# Antibody Fv variants against a ribosomal subunit interface protein

The target was the ribosomal subunit interface protein from the Parcubacteria group.

Target sequence: MYYMQLTIKSTNMELLPDIKVYIEQKFGNLEKFLKRFSGKPIELQVEVGKPSQHHHKGEIFYAEANLILPGKEFRAVNNNYDLRVAIDRVREELARQIVKYKEVRIENRK

Starting Fv, numbered sequentially along each chain: VH: QVQLVQSGAEVKKPGASVKVSCKAFGYTFTKYRIHWVRQAPGQGLEWVGWIYINLGVTRYAQKFQGRVTMTRDTSISTAYMELSRLRSDDTAVYYCARSLSAASRSSIDYWGQGTMVTVSS VL: DIQMTQSPSSVSASVGDRVTIACQASQSIVVFLNWYQQRPGKAPQLLIYKASNLQSGVPSRFSGSGSGTDFTLTINSLQPEDFATYYCQQDFSDPFTFGGGTKLEIK

Predicted starting complex, target first:
């Protein structure tokens, strides 16, 4: 059984349930790329937030994710005026890094 | 209160290795990253790398890759940094510091007192 | 690597003055910028994280602002204990890099 622990934090904003669910759904399918690490602890740490609590006009949200594997960590960050877009781009970048990492490892075994 | 206590000063010859310890107090050691940052005499700060304590996963600045090893012993809440093949320009104060948050590697606070490592021929 | 350029390298000021220190990143770091204070012979201490968030225990006379590439630390009504060296540092991408420092001296 493959298992990934997801931790979500917010900074200068409330982590509303709909955003929490969105993060869980968007990152939940990354486990399929990580099957070879079955039985080992995998941690995904996600932070969303604003620059400060007093930042109102033209607010730019940020998202950060750190995926920690045995022997490796991937990190992606992004910002956008739409928080869900920032989350999407972070997830896409992590997936790209994971795929690239797997491709390099396969090449080195040949 | 959060506190990091480092081992004492070291004097080494070029080519030797040094291992600096960093003992943690006042928080759950396994939940955080420990960063190592050095400062040559009269100079600014330089990031060496971090270790995520729970999983032992490390990241090093490229210039130290191959010479630095970061480890930890969770049974005594202690992190270590070992630097090998020392040269005179490794002379610096080496600090350990904790990540601010368990959820992110961003931001560093709660610094140890520093360990002076002197490399002289 | 992301280069962090601090200015000025030193500043002389009097108690009660307002001091502004600038930090510029060689590429956008969004808001992943920290400010540290280091007194002589002491370890650095975190003042500001994520560009503008005041660390616990730091006096409210300290403030940070900026995003993207340009960041500012402001000290309002300078106190005797504020004479130190100040560093900015980015944690947007590896390796984490520090500015060259700004030494704040008593006039």
């Amino acid at each position: 059984m493959y298992y990934m622990q997801l931790t979500i934090k917010s900074t200068n904003m409330e982590l509303l349930p709909d955003i929490k669910v969105y993060i869980e759904q968007k990152f939940g399918n990354l486990e399929k790329f990580l099957k070879r690490f079955s039985g080992k602890p995998i941690e995904l740490q996600v932070e969303v937030g604003k620059p400060s609590q007093h930042h109102h006009k033209g607010e730019i949200f940020y998202a950060e994710a750190n995926l920690i594997l045995p022997g490796k960590e991937f990190r992606a960050v992004n910002n956008n005026y739409d928080l869900r877009v920032a989350i999407d781009r972070v997830r896409e970048e992590l997936a790209r890094q994971i795929v690239k990492y797997k491709e390099v490892r396969i090449e080195n075994r040949k | 209160q959060v506190q990091l206590v480092q081992s004492g000063a070291e004097v080494k010859k070029p080519g030797a290795s040094v291992k600096v310890s960093c003992k943690a107090f006042g928080y759950t050691f396994t939940k955080y990253r420990i960063h190592w940052v050095r400062q040559a005499p009269g100079q600014g700060l330089e990031w060496v790398g971090w270790i995520y304590i729970n999983l032992g996963v490390t990241r090093y600045a490229q210039k130290f890759q191959g010479r630095v090893t970061m480890t930890r012993d969770t049974s005594i809440s202690t992190a270590y940094m070992e630097l090998s093949r020392l040269r005179s320009d490794d002379t610096a104060v080496y600090y350990c510091a904790r990540s601010l948050s368990a959820a992110s590697r961003s931001s560093i606070d709660y610094w140890g007192q520093g360990t002076m490592v002197t490399v002289s021929s | 690597d992301i280069q962090m350029t601090q200015s000025p390298s030193s500043v002389s000021a009097s108690v009660g003055d307002r001091v502004t220190i600038a930090c510029q990143a060689s590429q956008s770091i969004v808001v992943f910028l920290n400010w540290y204070q280091q007194r002589p012979g002491k370890a650095p201490q975190l003042l500001i994280y994520k560009a503008s968030n005041l660390q616990s225990g730091v006096p409210s006379r300290f403030s940070g602002s900026g995003s993207g590439t340009d960041f500012t630390l402001t000290i309002n009504s300078l106190q005797p204990e504020d004479f130190a060296t100040y560093y900015c540092q980015q944690d947007f991408s590896d390796p984490f890099t520090f500015g060259g420092g700004t030494k704040l001296e008593i006039k």

All structures and binding outcomes here were predicted from models of the complex, and none was measured.

## Round 1: VH N54G, VH S106W and VL S52T

Three hydrogen-bonding residues were replaced together. VH Asn54 had bonded to target Glu43, VH Ser106 to target Glu64 and Arg75, and VL Ser52 to the backbone of target Pro51. Predicted binding by the variant fell far behind that of the parent sequence, meaning the best design so far. No reliable pose emerged. Lost hydrogen bonds or crowding by tryptophan could have been responsible.

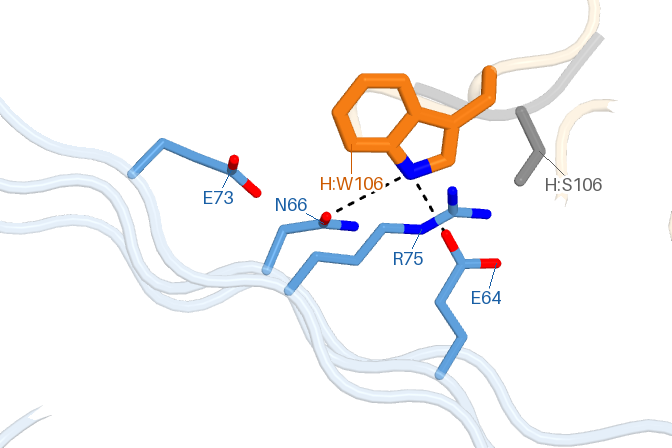
VH S106W near target Glu64 and Arg75, with the old side chain in gray, the new one in orange and target residues in blue. Only one of the repeated predictions is pictured each time, with dashes for its possible hydrogen bonds; the text goes by what most predictions agree on, which may be fewer bonds.

## Round 2: VH S104Y

Tyrosine replaced VH Ser104, a CDR-H3 residue that had only grazed target Gln45, Glu47 and Glu64. Modeling suggested that this loosened binding relative to the parent sequence. The variant could not be placed with confidence, but an aromatic ring may have needed more room than these target strands allowed.

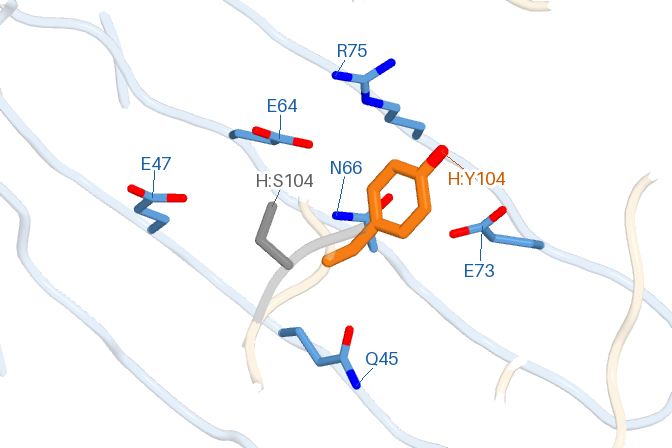
VH S104Y near target Gln45, Glu47 and Glu64.

## Round 3: VL F92I

Isoleucine replaced VL Phe92 in CDR-L3, which had rested against target Val77 and made a backbone hydrogen bond to target Arg75. Judged against the parent sequence, the replacement conferred essentially no change in predicted binding, and it was not kept. The backbone bond survived while the packing disappeared, suggesting that the ring contributed little.

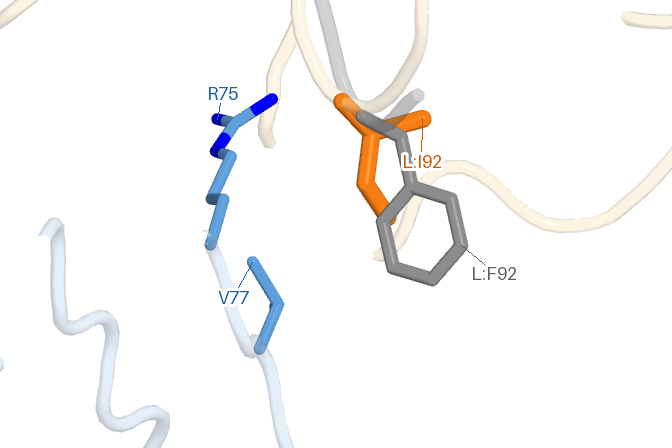
VL F92I beside target Arg75 and Val77.

## Round 4: VH S104W

VH Ser104, in light contact with target Gln45, Glu47 and Glu64, became tryptophan. The computed effect was weaker target engagement than with the parent sequence. There was no dependable pose to inspect, although the agreement with round 2 pointed to a position with little space for bulk.

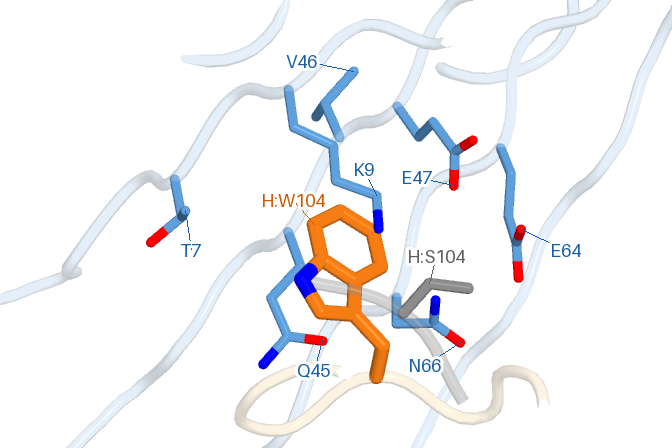
VH S104W near target Gln45, Glu47, Glu64 and Asn66.

## Round 5: VH L55D and VL F32Y

VH Leu55 had packed against target Pro41 and Ile68, and VL Phe32 against target Tyr62, Glu64 and Val77. If tested, the double replacement was expected to come out far behind the parent sequence. Its contacts remained uncertain. Aspartate may have brought an unwelcome charge near target Glu43, or the added tyrosine hydroxyl may have disturbed a close fit.

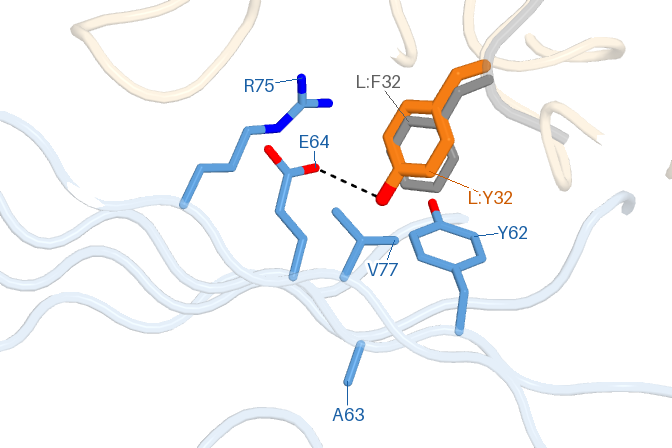
VL F32Y beside target Tyr62, Glu64 and Val77.

## Round 6: VH S104R and VL D91Y

VH Ser104 had brushed target Gln45, Glu47 and Glu64, while VL Asp91 had made a backbone hydrogen bond to target Arg75. Given both replacements, the Fv was predicted to bind far worse than the parent sequence. No trustworthy pose was obtained. Both new side chains were larger, so crowding was plausible, as was a cost from removing a negative charge near target Arg75.

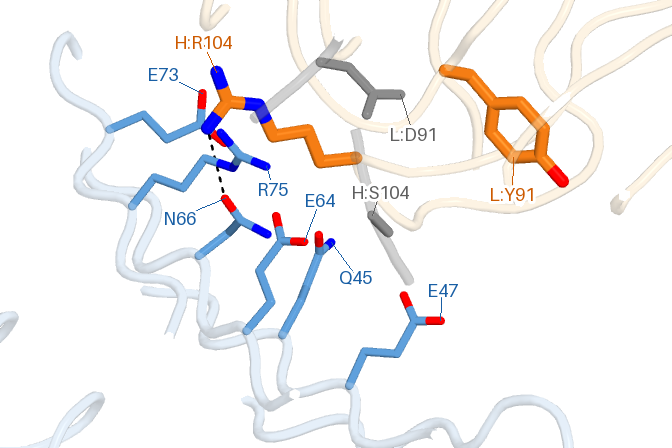
VH S104R and VL D91Y near target Glu47, Glu64, Glu73 and Arg75.

## Round 7: VL S93W

Tryptophan replaced VL Ser93, which had made only glancing contact with target Arg75. The variant's predicted binding trailed that of the parent sequence. Its pose was too uncertain to show why, though the large ring may have fitted poorly between CDR-L3 and the target.

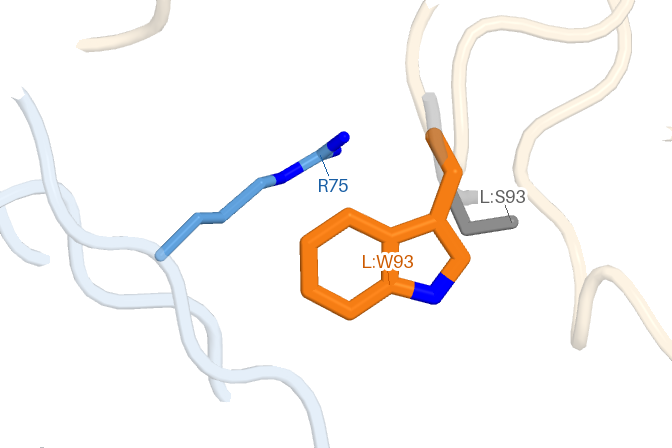
VL S93W beside target Arg75.

## Round 8: VH Y52F and VL F32R

VH Tyr52 had hydrogen-bonded to target Glu43 and lain against target Glu43 and Ile68. VL Phe32 had covered target Tyr62, Glu64 and Val77. Modeling suggested much looser binding than for the parent sequence, without settling on a pose. One replacement deleted a hydrogen-bonding hydroxyl and the other put a charge at an aromatic packing site, so either could have caused the drop.

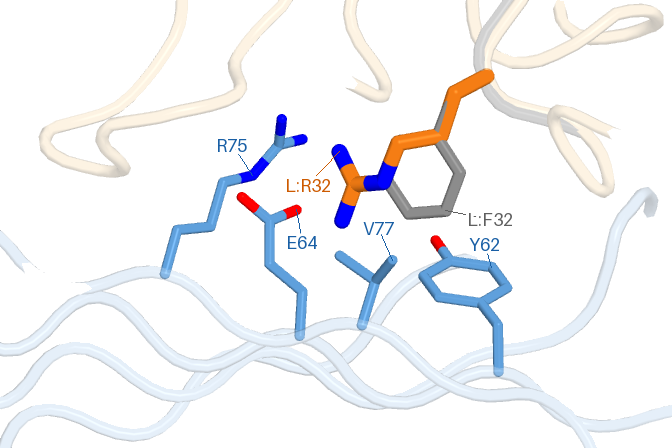
VL F32R, overlaid on the pose of the parent sequence, near target Tyr62, Glu64, Arg75 and Val77.

## Round 9: VH R105V

Valine replaced VH Arg105 in CDR-H3. The arginine had formed a salt bridge with target Glu73 but also pressed against the positively charged target Arg75. Judged against the parent sequence, the replacement conferred improved predicted binding, and it was carried forward.

VH Val105 still packed against target Arg75, and VH Val57 gained contact with target Glu73. Relief of charge repulsion probably outweighed the losses, which included the salt bridges from VH Arg105 and VH Arg33 to target Glu73 and the contact of VL Phe32 with target Glu64.

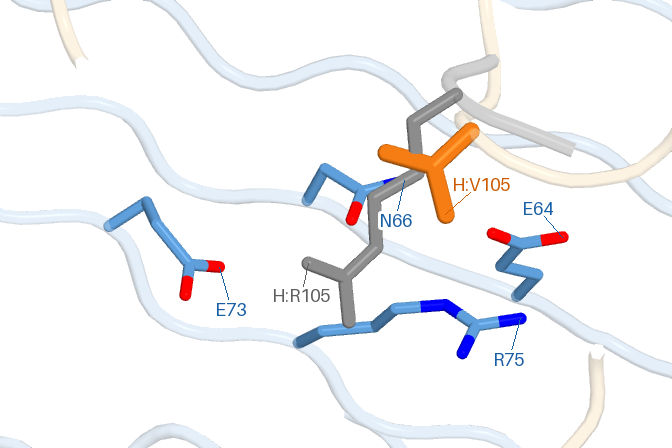
VH R105V near target Glu64, Glu73 and Arg75.

## Round 10: VH R33Y, VH A103V and VL V30I

VH Arg33 had hydrogen-bonded to target Gln45, VH Ala103 had touched target Lys9, and VL Val30 had touched target Asn79. Together, the replacements left computed engagement far below that of the parent sequence.

Locally, little seemed amiss: VH Tyr33 kept the hydrogen bond, VH Val103 also reached target Gln45, and VL Ile30 also reached target Asn78. However, hydrogen bonds from VH Ser104 to target Glu47 and from VH Ser106 to target Glu64 were lost, suggesting that CDR-H3 had shifted unfavorably.

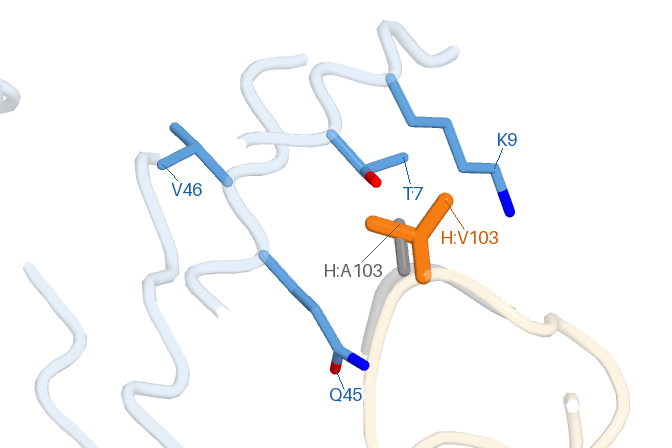
VH A103V near target Thr7, Lys9, Gln45 and Val46.

## Round 11: VH A103V and VL V30Y

VH Ala103, against target Lys9, again became valine, while VL Val30, against target Asn79, became tyrosine. In a test, this pair was expected to come out ahead of the parent sequence, and both replacements were kept.

VH Val103 contacted target Thr7, Lys9, Gln45 and Val46, and VL Tyr30 lay on target Asn78 and Asn79. Broader packing at either site could explain the gain. Because VH A103V was shared with round 10, that earlier drop more likely involved VH R33Y or VL V30I.

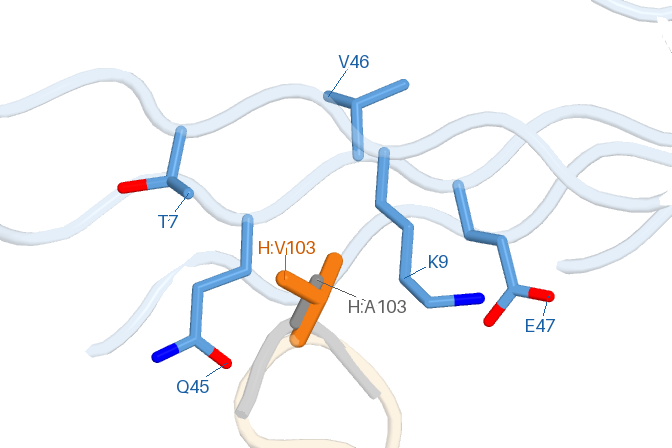
VH A103V among target Thr7, Lys9, Gln45, Val46 and Glu47.

## Round 12: VL D94Y

VL Asp94 in CDR-L3 had made no consistent contact with the target. Given tyrosine here, the Fv was predicted to bind better, and it became the parent sequence.

VL Tyr94 hydrogen-bonded to target Glu73 and packed against target Arg75, which VL Phe96 now also touched. The longer, neutral side chain probably bridged a gap while removing a negative charge from the vicinity of target Glu73.

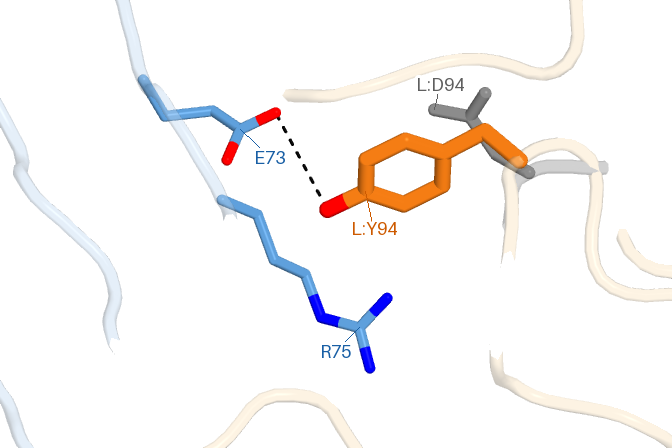
VL D94Y beside target Glu73 and Arg75.

## Round 13: VH R33G and VH V103A

VH Arg33 had hydrogen-bonded to target Gln45. VH Val103 had packed against target Thr7, Lys9 and Gln45, with a backbone hydrogen bond to target Asn66. With both side chains cut back, predicted binding trailed that of the parent sequence.

VH Gly33 made no lasting contact, VH Ala103 touched only target Lys9, and VH Ser106 lost its hydrogen bond to target Arg75. The sparser interface likely explained the decline, though the two replacements' shares could not be separated.

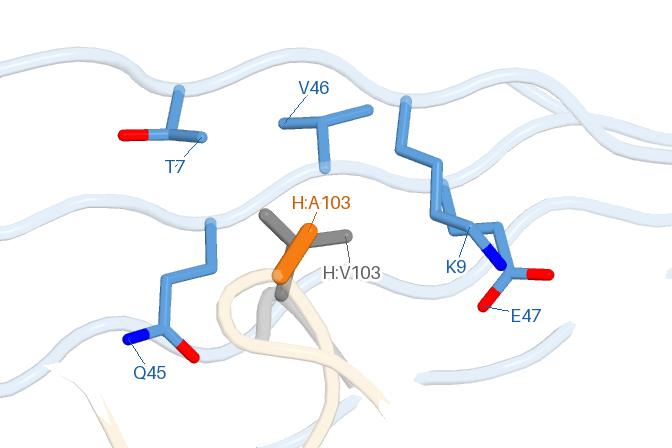
VH V103A near target Thr7, Lys9 and Gln45.

## Round 14: VH R59Y

Tyrosine replaced VH Arg59 in CDR-H2, which by then formed a salt bridge with target Glu73. The modeled complex suggested about the same binding as the parent sequence, so arginine stayed. VH Tyr59 only skimmed target Glu73, and VL Tyr30 lost contact with target Asn78. The salt bridge apparently offered little net benefit.

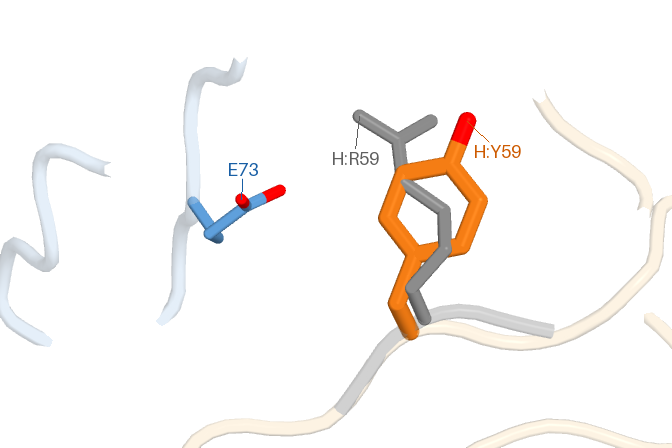
VH R59Y beside target Glu73.

## Round 15: VH S104R, VH V105N and VL N53R

VH Ser104 had hydrogen-bonded to target Glu47, and VH Val105 had rested on target Arg75 with a backbone bond to target Glu64. VL Asn53 had bonded to target Asn12 and the backbone of target Pro51 and Ser52. Judged against the parent sequence, the replacements conferred greatly diminished predicted binding.

VH Arg104 formed salt bridges with target Glu47 and Glu64, but VH Asn105 held no steady contact. VL Arg53 kept the bond to target Asn12 and reached target Thr11, yet lost the bonds to the target backbone. VH Tyr52, VH Ser101 and VH Ser106 also lost contacts. The new charge pairs seemingly could not offset the wider disruption.

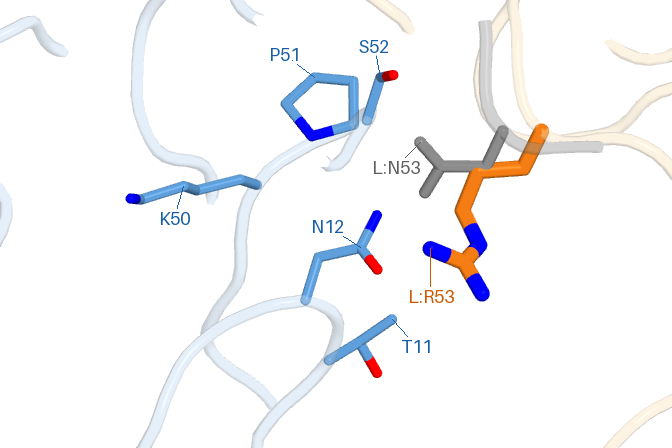
VL N53R near target Thr11, Asn12, Pro51 and Ser52.

## Round 16: VH L55N, VL Y49N and VL F92V

VH Leu55 had packed against target Pro41, Glu43 and Ile68, and the framework residue VL Tyr49 had grazed target Thr11. VL Phe92 had lain on target Val77, with a backbone bond to target Arg75. The computed effect was better engagement than with the parent sequence, and all three replacements were kept.

VH Asn55 lightly touched target Ile68 and Leu69, VL Asn49 brushed target Pro51, and VL Val92 preserved both earlier contacts. Elsewhere, VH Ser106 gained a backbone bond to target Glu64 and VL Tyr30 reached target Val77, but other contacts disappeared, including that of VL Tyr94 with target Arg75. These mixed changes did not clearly explain the gain.

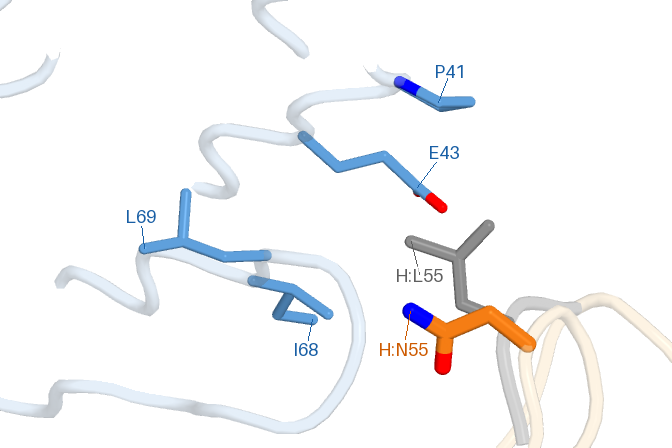
VH L55N near target Pro41, Glu43, Ile68 and Leu69.

## The best design and what the predictions favored

Round 16 gave the best design, predicted to bind far better than the starting Fv and modeled with a confident interface. It carried L55N, A103V and R105V in VH, and V30Y, Y49N, F92V and D94Y in VL.

Final sequence: VH: QVQLVQSGAEVKKPGASVKVSCKAFGYTFTKYRIHWVRQAPGQGLEWVGWIYINNGVTRYAQKFQGRVTMTRDTSISTAYMELSRLRSDDTAVYYCARSLSAVSVSSIDYWGQGTMVTVSS VL: DIQMTQSPSSVSASVGDRVTIACQASQSIYVFLNWYQQRPGKAPQLLINKASNLQSGVPSRFSGSGSGTDFTLTINSLQPEDFATYYCQQDVSYPFTFGGGTKLEIK

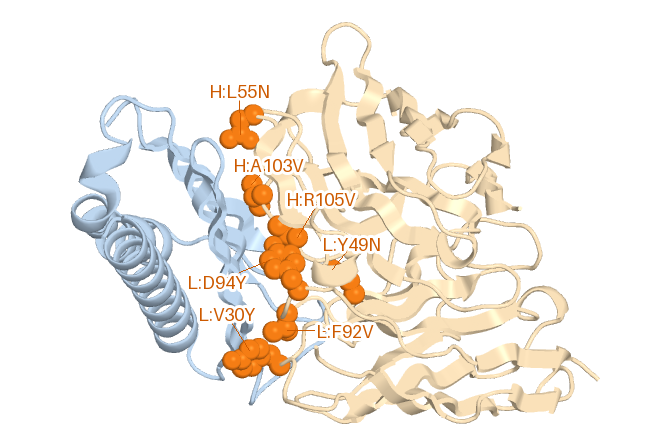
The final complex, with the target in pale blue, the Fv in pale orange and side chains that differ from the start as orange spheres.

The predictions favored compact CDR-H3 side chains against the target's strands: valine at VH 103 by target Lys9 and Gln45, serines at VH 104 and 106 by target Glu47 and Glu64, and nonpolar valine at VH 105 against target Arg75. In VL, they favored tyrosine at 94 reaching target Glu73 and, alongside VH Val103, tyrosine at VL 30 over target Val77 to Asn79.

The best design also retained hydrogen bonds from VH Arg33, Tyr52 and Asn54 to the target's Glu43 and Gln45 patch, from VL Asn53 to target Asn12, and from the backbone of VL 91 and 92 to target Arg75. VL Phe32 supplied packing against target Tyr62 and Val77. Of these positions, only VL 92 was varied alone, and it tolerated a smaller hydrophobic residue.

The predictions disfavored large aromatics at VH 104, tryptophan at VL 93, and arginine at VH 105 beside target Arg75. Variants that disturbed the CDR-H3 hydrogen bonds were also predicted to bind worse, even when they added packing or salt bridges.